User: The target is a bacterial N-acetyltransferase: MNIKNEEHGAKGAFFIEGDDGEWIAEMTYRKIAGGSTIIVDHTEVDDSLQGKGVGKDLVEAGVDFARKNNIKIVAQCSFAKKVIDETPEFQDVLAD

The starting binder is a nanobody: EVQLVESGGGLVQPGGSLRLSCAASGRPVSSLIMAWYRQAPGKGRELVAGIAGRRKIYYADSVKGRFTISRDNAKNTLYLQMNSLRPEDTAVYYCVAIPPFLTDIEDIPEDDWAYWGQGTLVTVSS

Structure prediction before any mutation:
Amino acid sequence: MNIKNEEHGAKGAFFIEGDDGEWIAEMTYRKIAGGSTIIVDHTEVDDSLQGKGVGKDLVEAGVDFARKNNIKIVAQCSFAKKVIDETPEFQDVLAD
Amino acid sequence: EVQLVESGGGLVQPGGSLRLSCAASGRPVSSLIMAWYRQAPGKGRELVAGIAGRRKIYYADSVKGRFTISRDNAKNTLYLQMNSLRPEDTAVYYCVAIPPFLTDIEDIPEDDWAYWGQGTLVTVSS
């Protein structure tokens, strides 16, 4: 599945599209500190995608994005927080 | 880039009907949260109706039962059917859209909408 990223102003998301372009899985965030930190505030995965590790793939995409752009993550979303807490290799991007 | 072009405004008598259209380009309307705002003379903009996904629809209390929002994915067009029009419905109507970062349409601040049409004037007058 192809995870895409889109931003407008201070908001953004990592997402997967269905056949009609609708978002069937997404992890949303907002930018703070001039864009050097993002707050991950929501993760949602359509029932048809359950059990395929899509939620973790979304978090991984966010972590990779943060690394490439020298960005820190604040995980307000409980799902994203759990994934990062359980995955030591993702923890280098956490904000203090 | 997403562009929105409204049409269908005009002069109508109280009790009449109009249908506004918003032709979208740049991406499918199914990939957007879309809504209608209006701005009456001398007033701020207010959210009138919005649609997200297949089943999430919002109406302002002032238009419930009179207005129907819908979209046609094949034509990539958003509609607002306005029935039982009243003089207080007189306003410039704006089509707006944003990627679906949030699902609660009424909670989206006016300044957060990413794309705005040019507006179409509706005048309800005897």

Model: All structures and effects on binding here are computed, so they are presumably sensible guesses rather than measurements.

User: Numbering each chain sequentially, what does Pro99Lys + Pro100Lys do in the binder's CDR3 loop? Both prolines rest on target Trp23, and Pro99 also meets target Glu6.

Model: The pair is computed to be unfavorable, so the starting design remains the incumbent. The variant has no reliable placement on the target. Flexible lysines probably lose both the stiffness of the prolines and their fit against an aromatic ring.

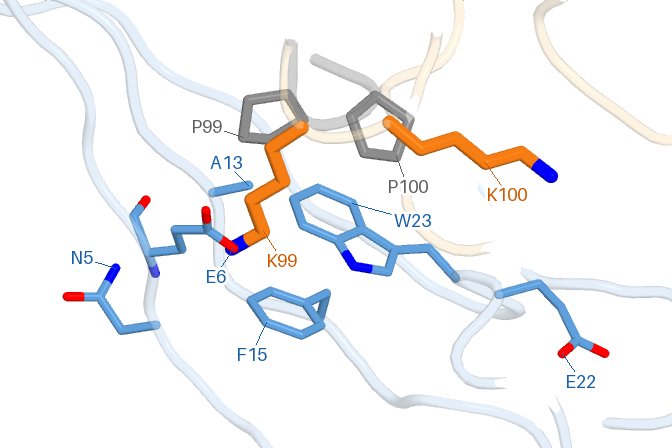
Pro99Lys + Pro100Lys overlaid on the earlier pose near target Glu6 and Trp23, with old side chains gray, new ones orange and target residues blue. In every panel, a dashed line is a polar contact in that particular model; the text goes by what most predictions agree on, which may be fewer bonds.

User: What about Thr103Val + Ala114Asp in CDR3? Thr103 has no consistent partner, while Ala114 lies against target His8.

Model: This underperforms in silico and is dropped. The binding mode becomes uncertain. Aspartate may be costly to shield from water beside His8, though the valine could also contribute.

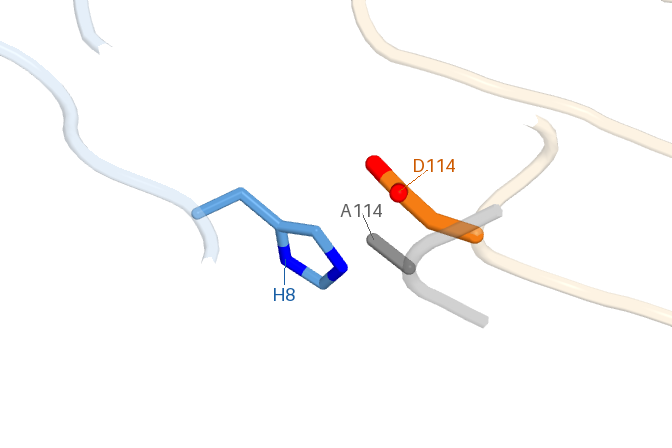
Ala114Asp beside target His8.

User: And Ser30Tyr + Phe101Val? Ser30 in CDR1 hydrogen-bonds to the backbone of target Asp20, and Phe101 in CDR3 sits against target Lys11, Gly12, Ala13 and Trp23.

Model: The combination is predicted to be harmful, and no convincing complex emerges. Valine probably cannot cover the surface that phenylalanine does, and tyrosine may be too long to reproduce serine's hydrogen bond.

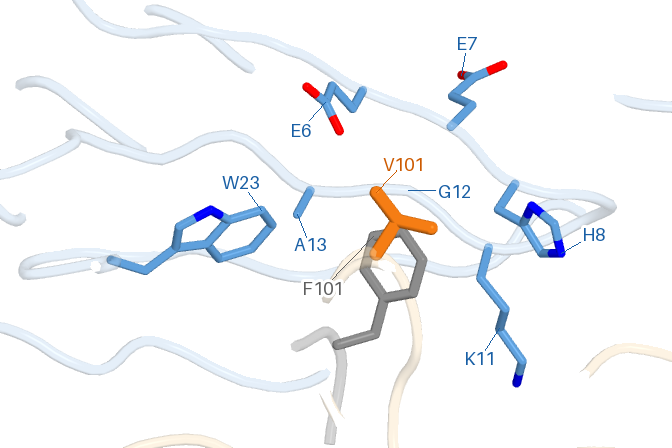
Phe101Val among target Lys11, Gly12, Ala13 and Trp23.

User: How does Ser31Gly + Pro99Asn fare? Ser31 in CDR1 touches target Gly21, and Pro99 contacts target Glu6 and Trp23.

Model: It underperforms the incumbent in silico, with no dependable contacts to inspect. Trading a rigid, nonpolar ring for a polar amide could loosen CDR3, but this round cannot separate the substitutions.

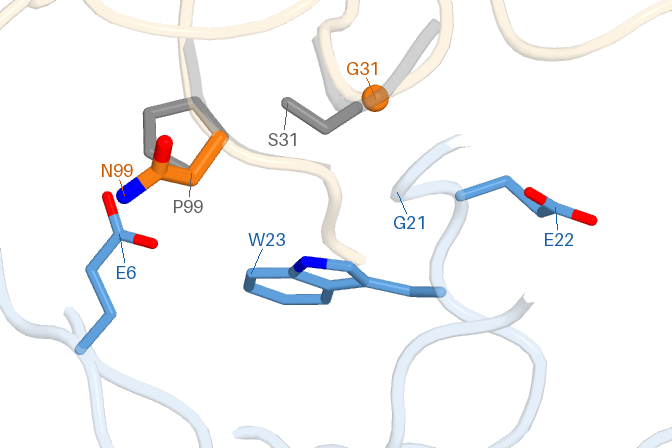
Ser31Gly + Pro99Asn overlaid on the earlier pose near target Glu6, Gly21 and Trp23.

User: Take Phe101Gln + Tyr115Lys. Phe101 spans target Lys11 through Ala13 and Trp23, whereas Tyr115 in CDR3 only grazes target Glu6.

Model: These are computed to be unfavorable, leaving the binder's position unresolved. Phe101 has more contact to lose, so replacing its flat hydrophobic ring with a polar chain is the likelier cause.

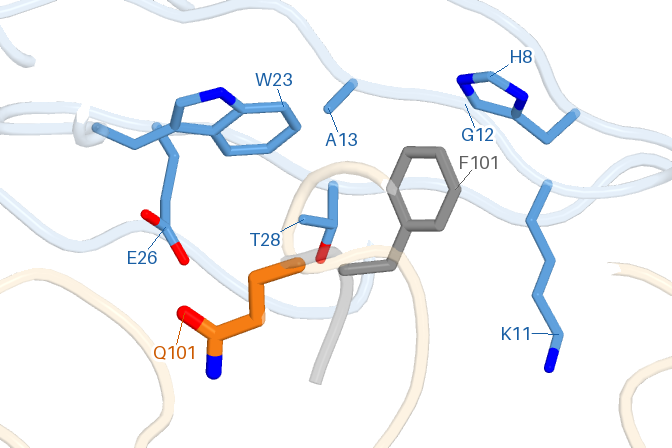
Phe101Gln near target His8, Lys11, Gly12, Ala13 and Trp23.

User: What happens with Ser31Asn + Asp112Ser? Ser31 lies on target Gly21, and Asp112 in CDR3 forms a salt bridge with target Lys11.

Model: The variant is predicted to be harmful to binding and settles into no clear arrangement. Serine cannot supply the negative charge that pairs with Lys11, and asparagine may crowd the target's loop.

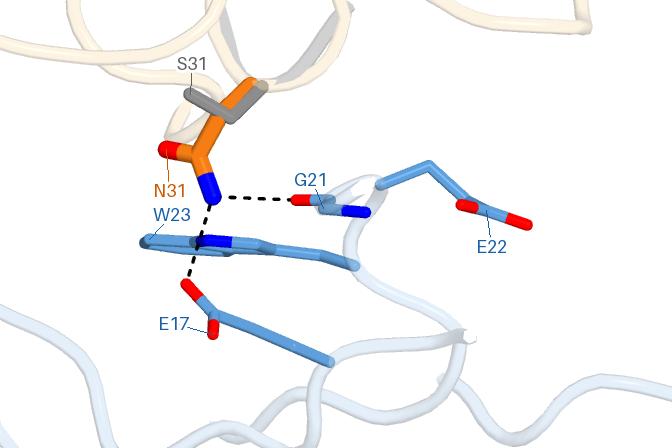
Ser31Asn beside target Gly21, Glu22 and Trp23.

User: And Ser31Gln + Ala114Asp, where the original residues touch target Gly21 and His8, respectively?

Model: It underperforms in silico, without a trustworthy pose, so the starting design is still the incumbent. Both variants carrying Asp114 fall behind, which suggests a poor site for a carboxylate, although neither isolates it.

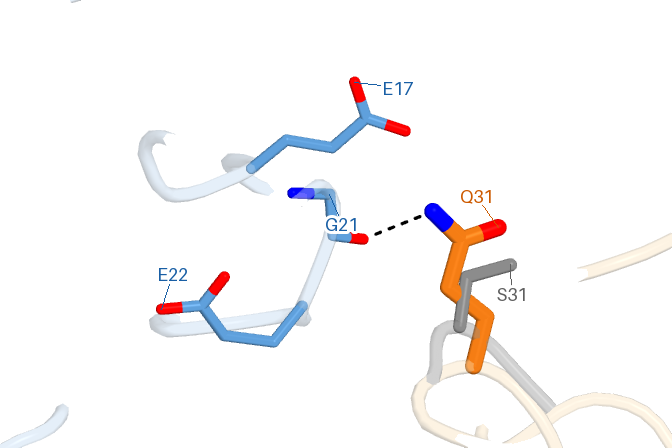
Ser31Gln near target Glu17, Gly21 and Glu22.

User: How about Ser31Gly + Thr103Pro? Ser31 contacts target Gly21, and Thr103 makes no lasting contact.

Model: This pair is computed to be favorable and becomes the incumbent. Gly31 lightly brushes target Gly21, Glu22 and Trp23, while Pro103 just reaches target His42. Glycine may ease the approach to the target's loop, and proline may steady CDR3. Since Ser31Gly also appears in a losing pair with Pro99Asn, it guarantees no gain.

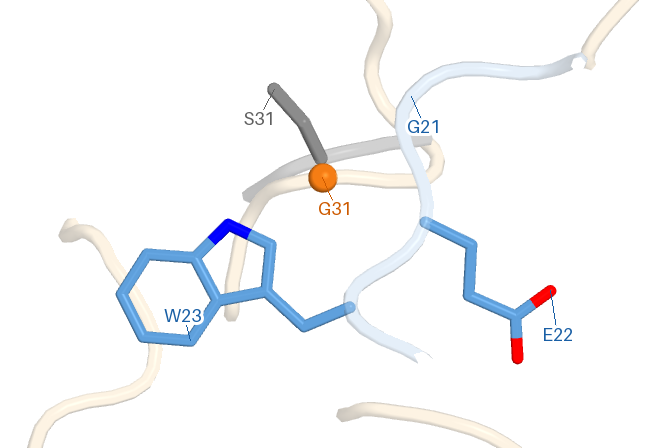
Ser31Gly beside target Gly21, Glu22 and Trp23.

User: What does Arg54His + Pro100Leu do? Arg54 in CDR2 skims target Glu22 and Asp46, and Pro100 rests on target Trp23.

Model: It is predicted to be very harmful relative to the new incumbent, and no credible complex forms. Histidine is shorter than arginine and mostly neutral, so it probably suits those acids less well. Leucine keeps the hydrophobicity of proline but lacks its backbone constraint.

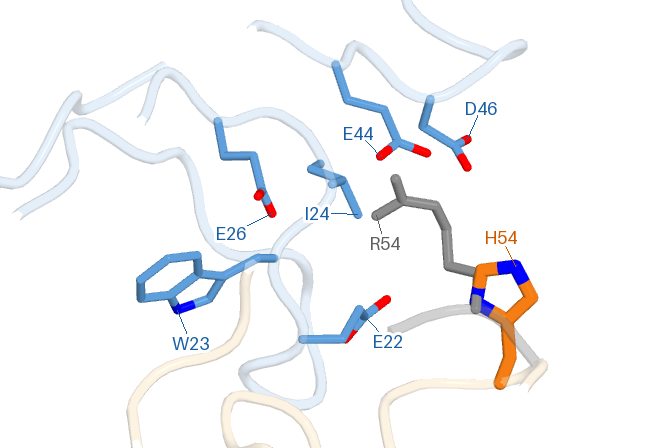
Arg54His near target Glu22, Glu26, Glu44 and Asp46.

User: And Arg54Asn + Pro100Arg, replacing those same contacts with the target's acids and Trp23?

Model: This underperforms badly in silico, with the docking left uncertain. An arginine at binder position 100 does not make up for the two residues removed. Lysine, leucine and arginine there all appear in losing pairs, consistent with a preference for proline's compact ring.

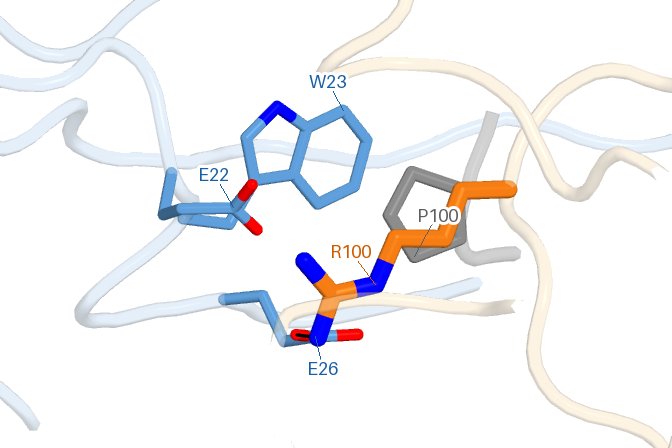
Pro100Arg near target Glu22, Trp23 and Glu26.

User: Consider Arg27Tyr + Phe101Asn. Arg27 in CDR1 forms a salt bridge with target Glu6. Phe101 now contacts target Glu6 through His8, Lys11 through Ala13, and Trp23.

Model: The pair is computed to be strongly unfavorable, and the binder cannot be placed with confidence. Losing a charge pair and a broad aromatic contact together plausibly explains this, though their shares are unknown.

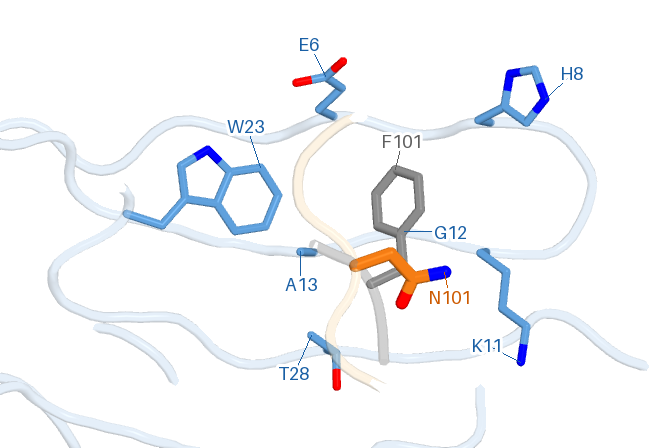
Phe101Asn overlaid on the earlier pose among target His8, Lys11, Gly12, Ala13 and Trp23.

User: What about Ser30Gly + Arg54Leu? Ser30 hydrogen-bonds to the backbone of target Asp20, and Arg54 lightly touches target Glu22 and Asp46.

Model: The substitutions are predicted to be harmful, so the incumbent stands. No well-defined pose results. Glycine has no hydroxyl and leucine no charge, so both probably offer less to this polar surface.

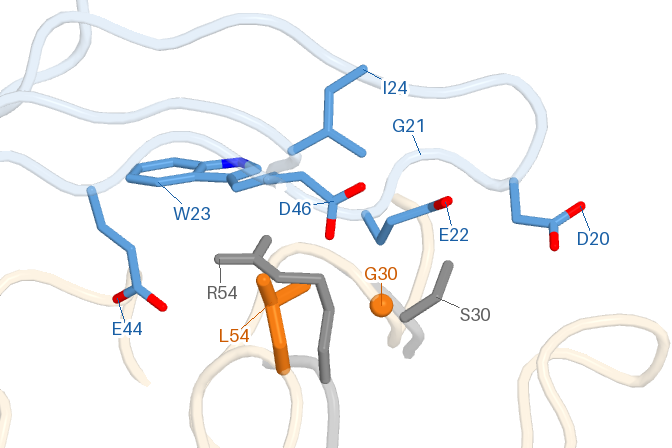
Ser30Gly + Arg54Leu near target Asp20, Glu22 and Asp46.

User: How does Leu102Tyr + Asp104Ser do in CDR3? Leu102 leans on target Lys11, while Asp104 has no regular partner on the target.

Model: It outperforms the incumbent in silico by a wide margin, and both substitutions carry forward. Tyr102 still lies against Lys11, Ser104 remains unengaged, and the backbone of binder Phe101 gains a hydrogen bond to that lysine. The aromatic ring may support lysine's long hydrocarbon stem better, or removing the aspartate may let the loop settle differently.

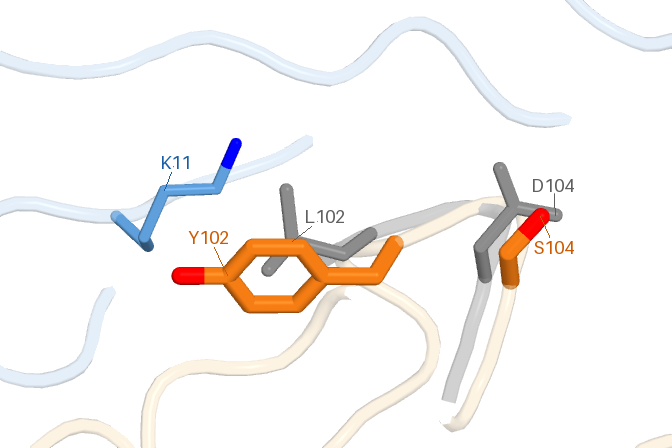
Leu102Tyr + Asp104Ser with target Lys11.

User: And Arg27Ser + Tyr102Val? Arg27 pairs with target Glu6, and Tyr102 lies along target Lys11.

Model: This is computed to be highly unfavorable and yields no reliable binding mode. Serine cannot form the salt bridge, and a short, branched valine probably covers Lys11 less well than either leucine or tyrosine.

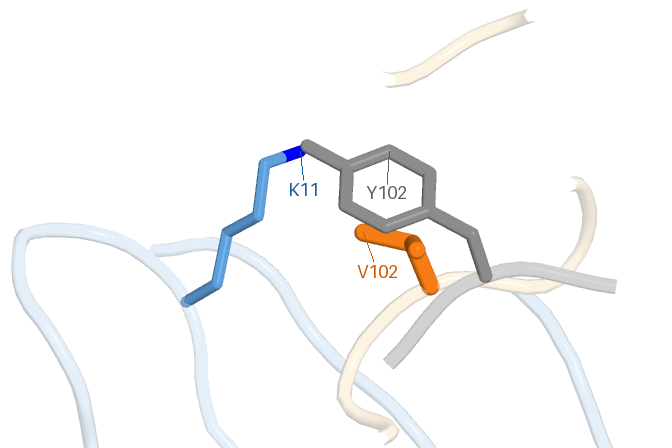
Tyr102Val beside target Lys11.

User: What comes of Arg55Gly + Ala114Leu? Arg55 in CDR2 has no stable target contact, and Ala114 touches target His8.

Model: The pair is predicted to be helpful and joins the incumbent. Leu114 keeps the His8 contact, while Gly55 finds no partner. Binder Arg54 gives up a salt bridge to target Glu22 but gains one to Glu26, along with a hydrogen bond to the Trp23 backbone and packing against Glu44. Binder Phe101 loses touch with target Glu7.

Glycine may free the neighboring arginine to reposition. Leucine may also offer His8 more nonpolar surface, which would fit the poorer results with aspartate there.

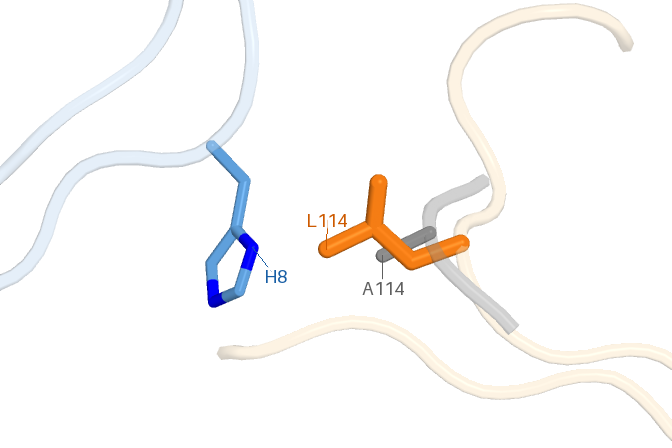
Ala114Leu beside target His8.

User: What about Arg54Ser + Phe101Tyr? Arg54 now forms salt bridges with target Glu26, Glu44 and Asp46 and bonds to the Trp23 backbone. Phe101 contacts target Glu6, His8, Lys11 through Ala13, and Trp23.

Model: It underperforms severely in silico and is not kept. Ser54 makes no persistent contact, and binder Lys56 loses its salt bridge to target Glu44. Tyr101 retains the backbone hydrogen bond to target Lys11 and all the packing except that with Glu6. This points toward the lost arginine, although tyrosine's added hydroxyl may also carry a cost.

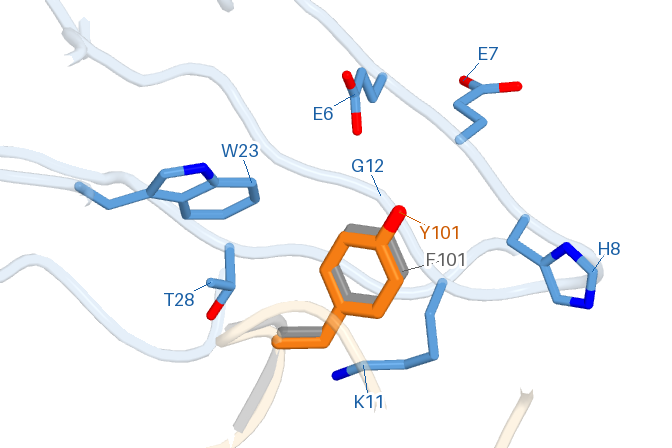
Phe101Tyr among target Glu6, His8, Lys11, Gly12 and Trp23.

User: Which design is best overall?

Model: It carries Ser31Gly + Arg55Gly + Leu102Tyr + Thr103Pro + Asp104Ser + Ala114Leu. It far outperforms the starting design in silico, with a confidently predicted interface.

Its sequence is: EVQLVESGGGLVQPGGSLRLSCAASGRPVSGLIMAWYRQAPGKGRELVAGIAGRGKIYYADSVKGRFTISRDNAKNTLYLQMNSLRPEDTAVYYCVAIPPFYPSIEDIPEDDWLYWGQGTLVTVSS

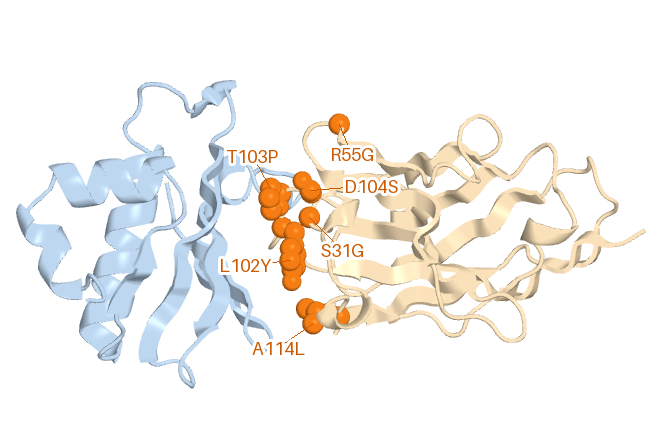
The whole final complex, with the target pale blue, the binder pale orange and side chains that differ from the start as orange spheres.

User: What does this target want from a binder?

Model: The predictions favor a ring-rich CDR3 against the target's strands. That means Pro99 and Pro100 on target Trp23, Phe101 across target His8, Lys11 through Ala13 and Trp23, and a large side chain such as Tyr102 along target Lys11. Nonpolar Pro103 and Leu114 meet target His42 and His8, respectively.

Around that core, they favor positive charges facing the target's acids: binder Arg27 for Glu6, binder Arg54 for Glu26, Glu44 and Asp46, and binder Lys56 for Glu44. Small residues appear to suit the target's Asp20 to Glu22 loop, with binder Ser30 supplying a hydrogen bond and Gly31 adding no bulk.

Because every round pairs two substitutions, individual preferences remain inferences. Within that limit, the predictions argue against replacing binder Pro99 or Pro100, putting small or nonaromatic residues at 101, placing aspartate at 114, or removing the positive charge at 27 or 54.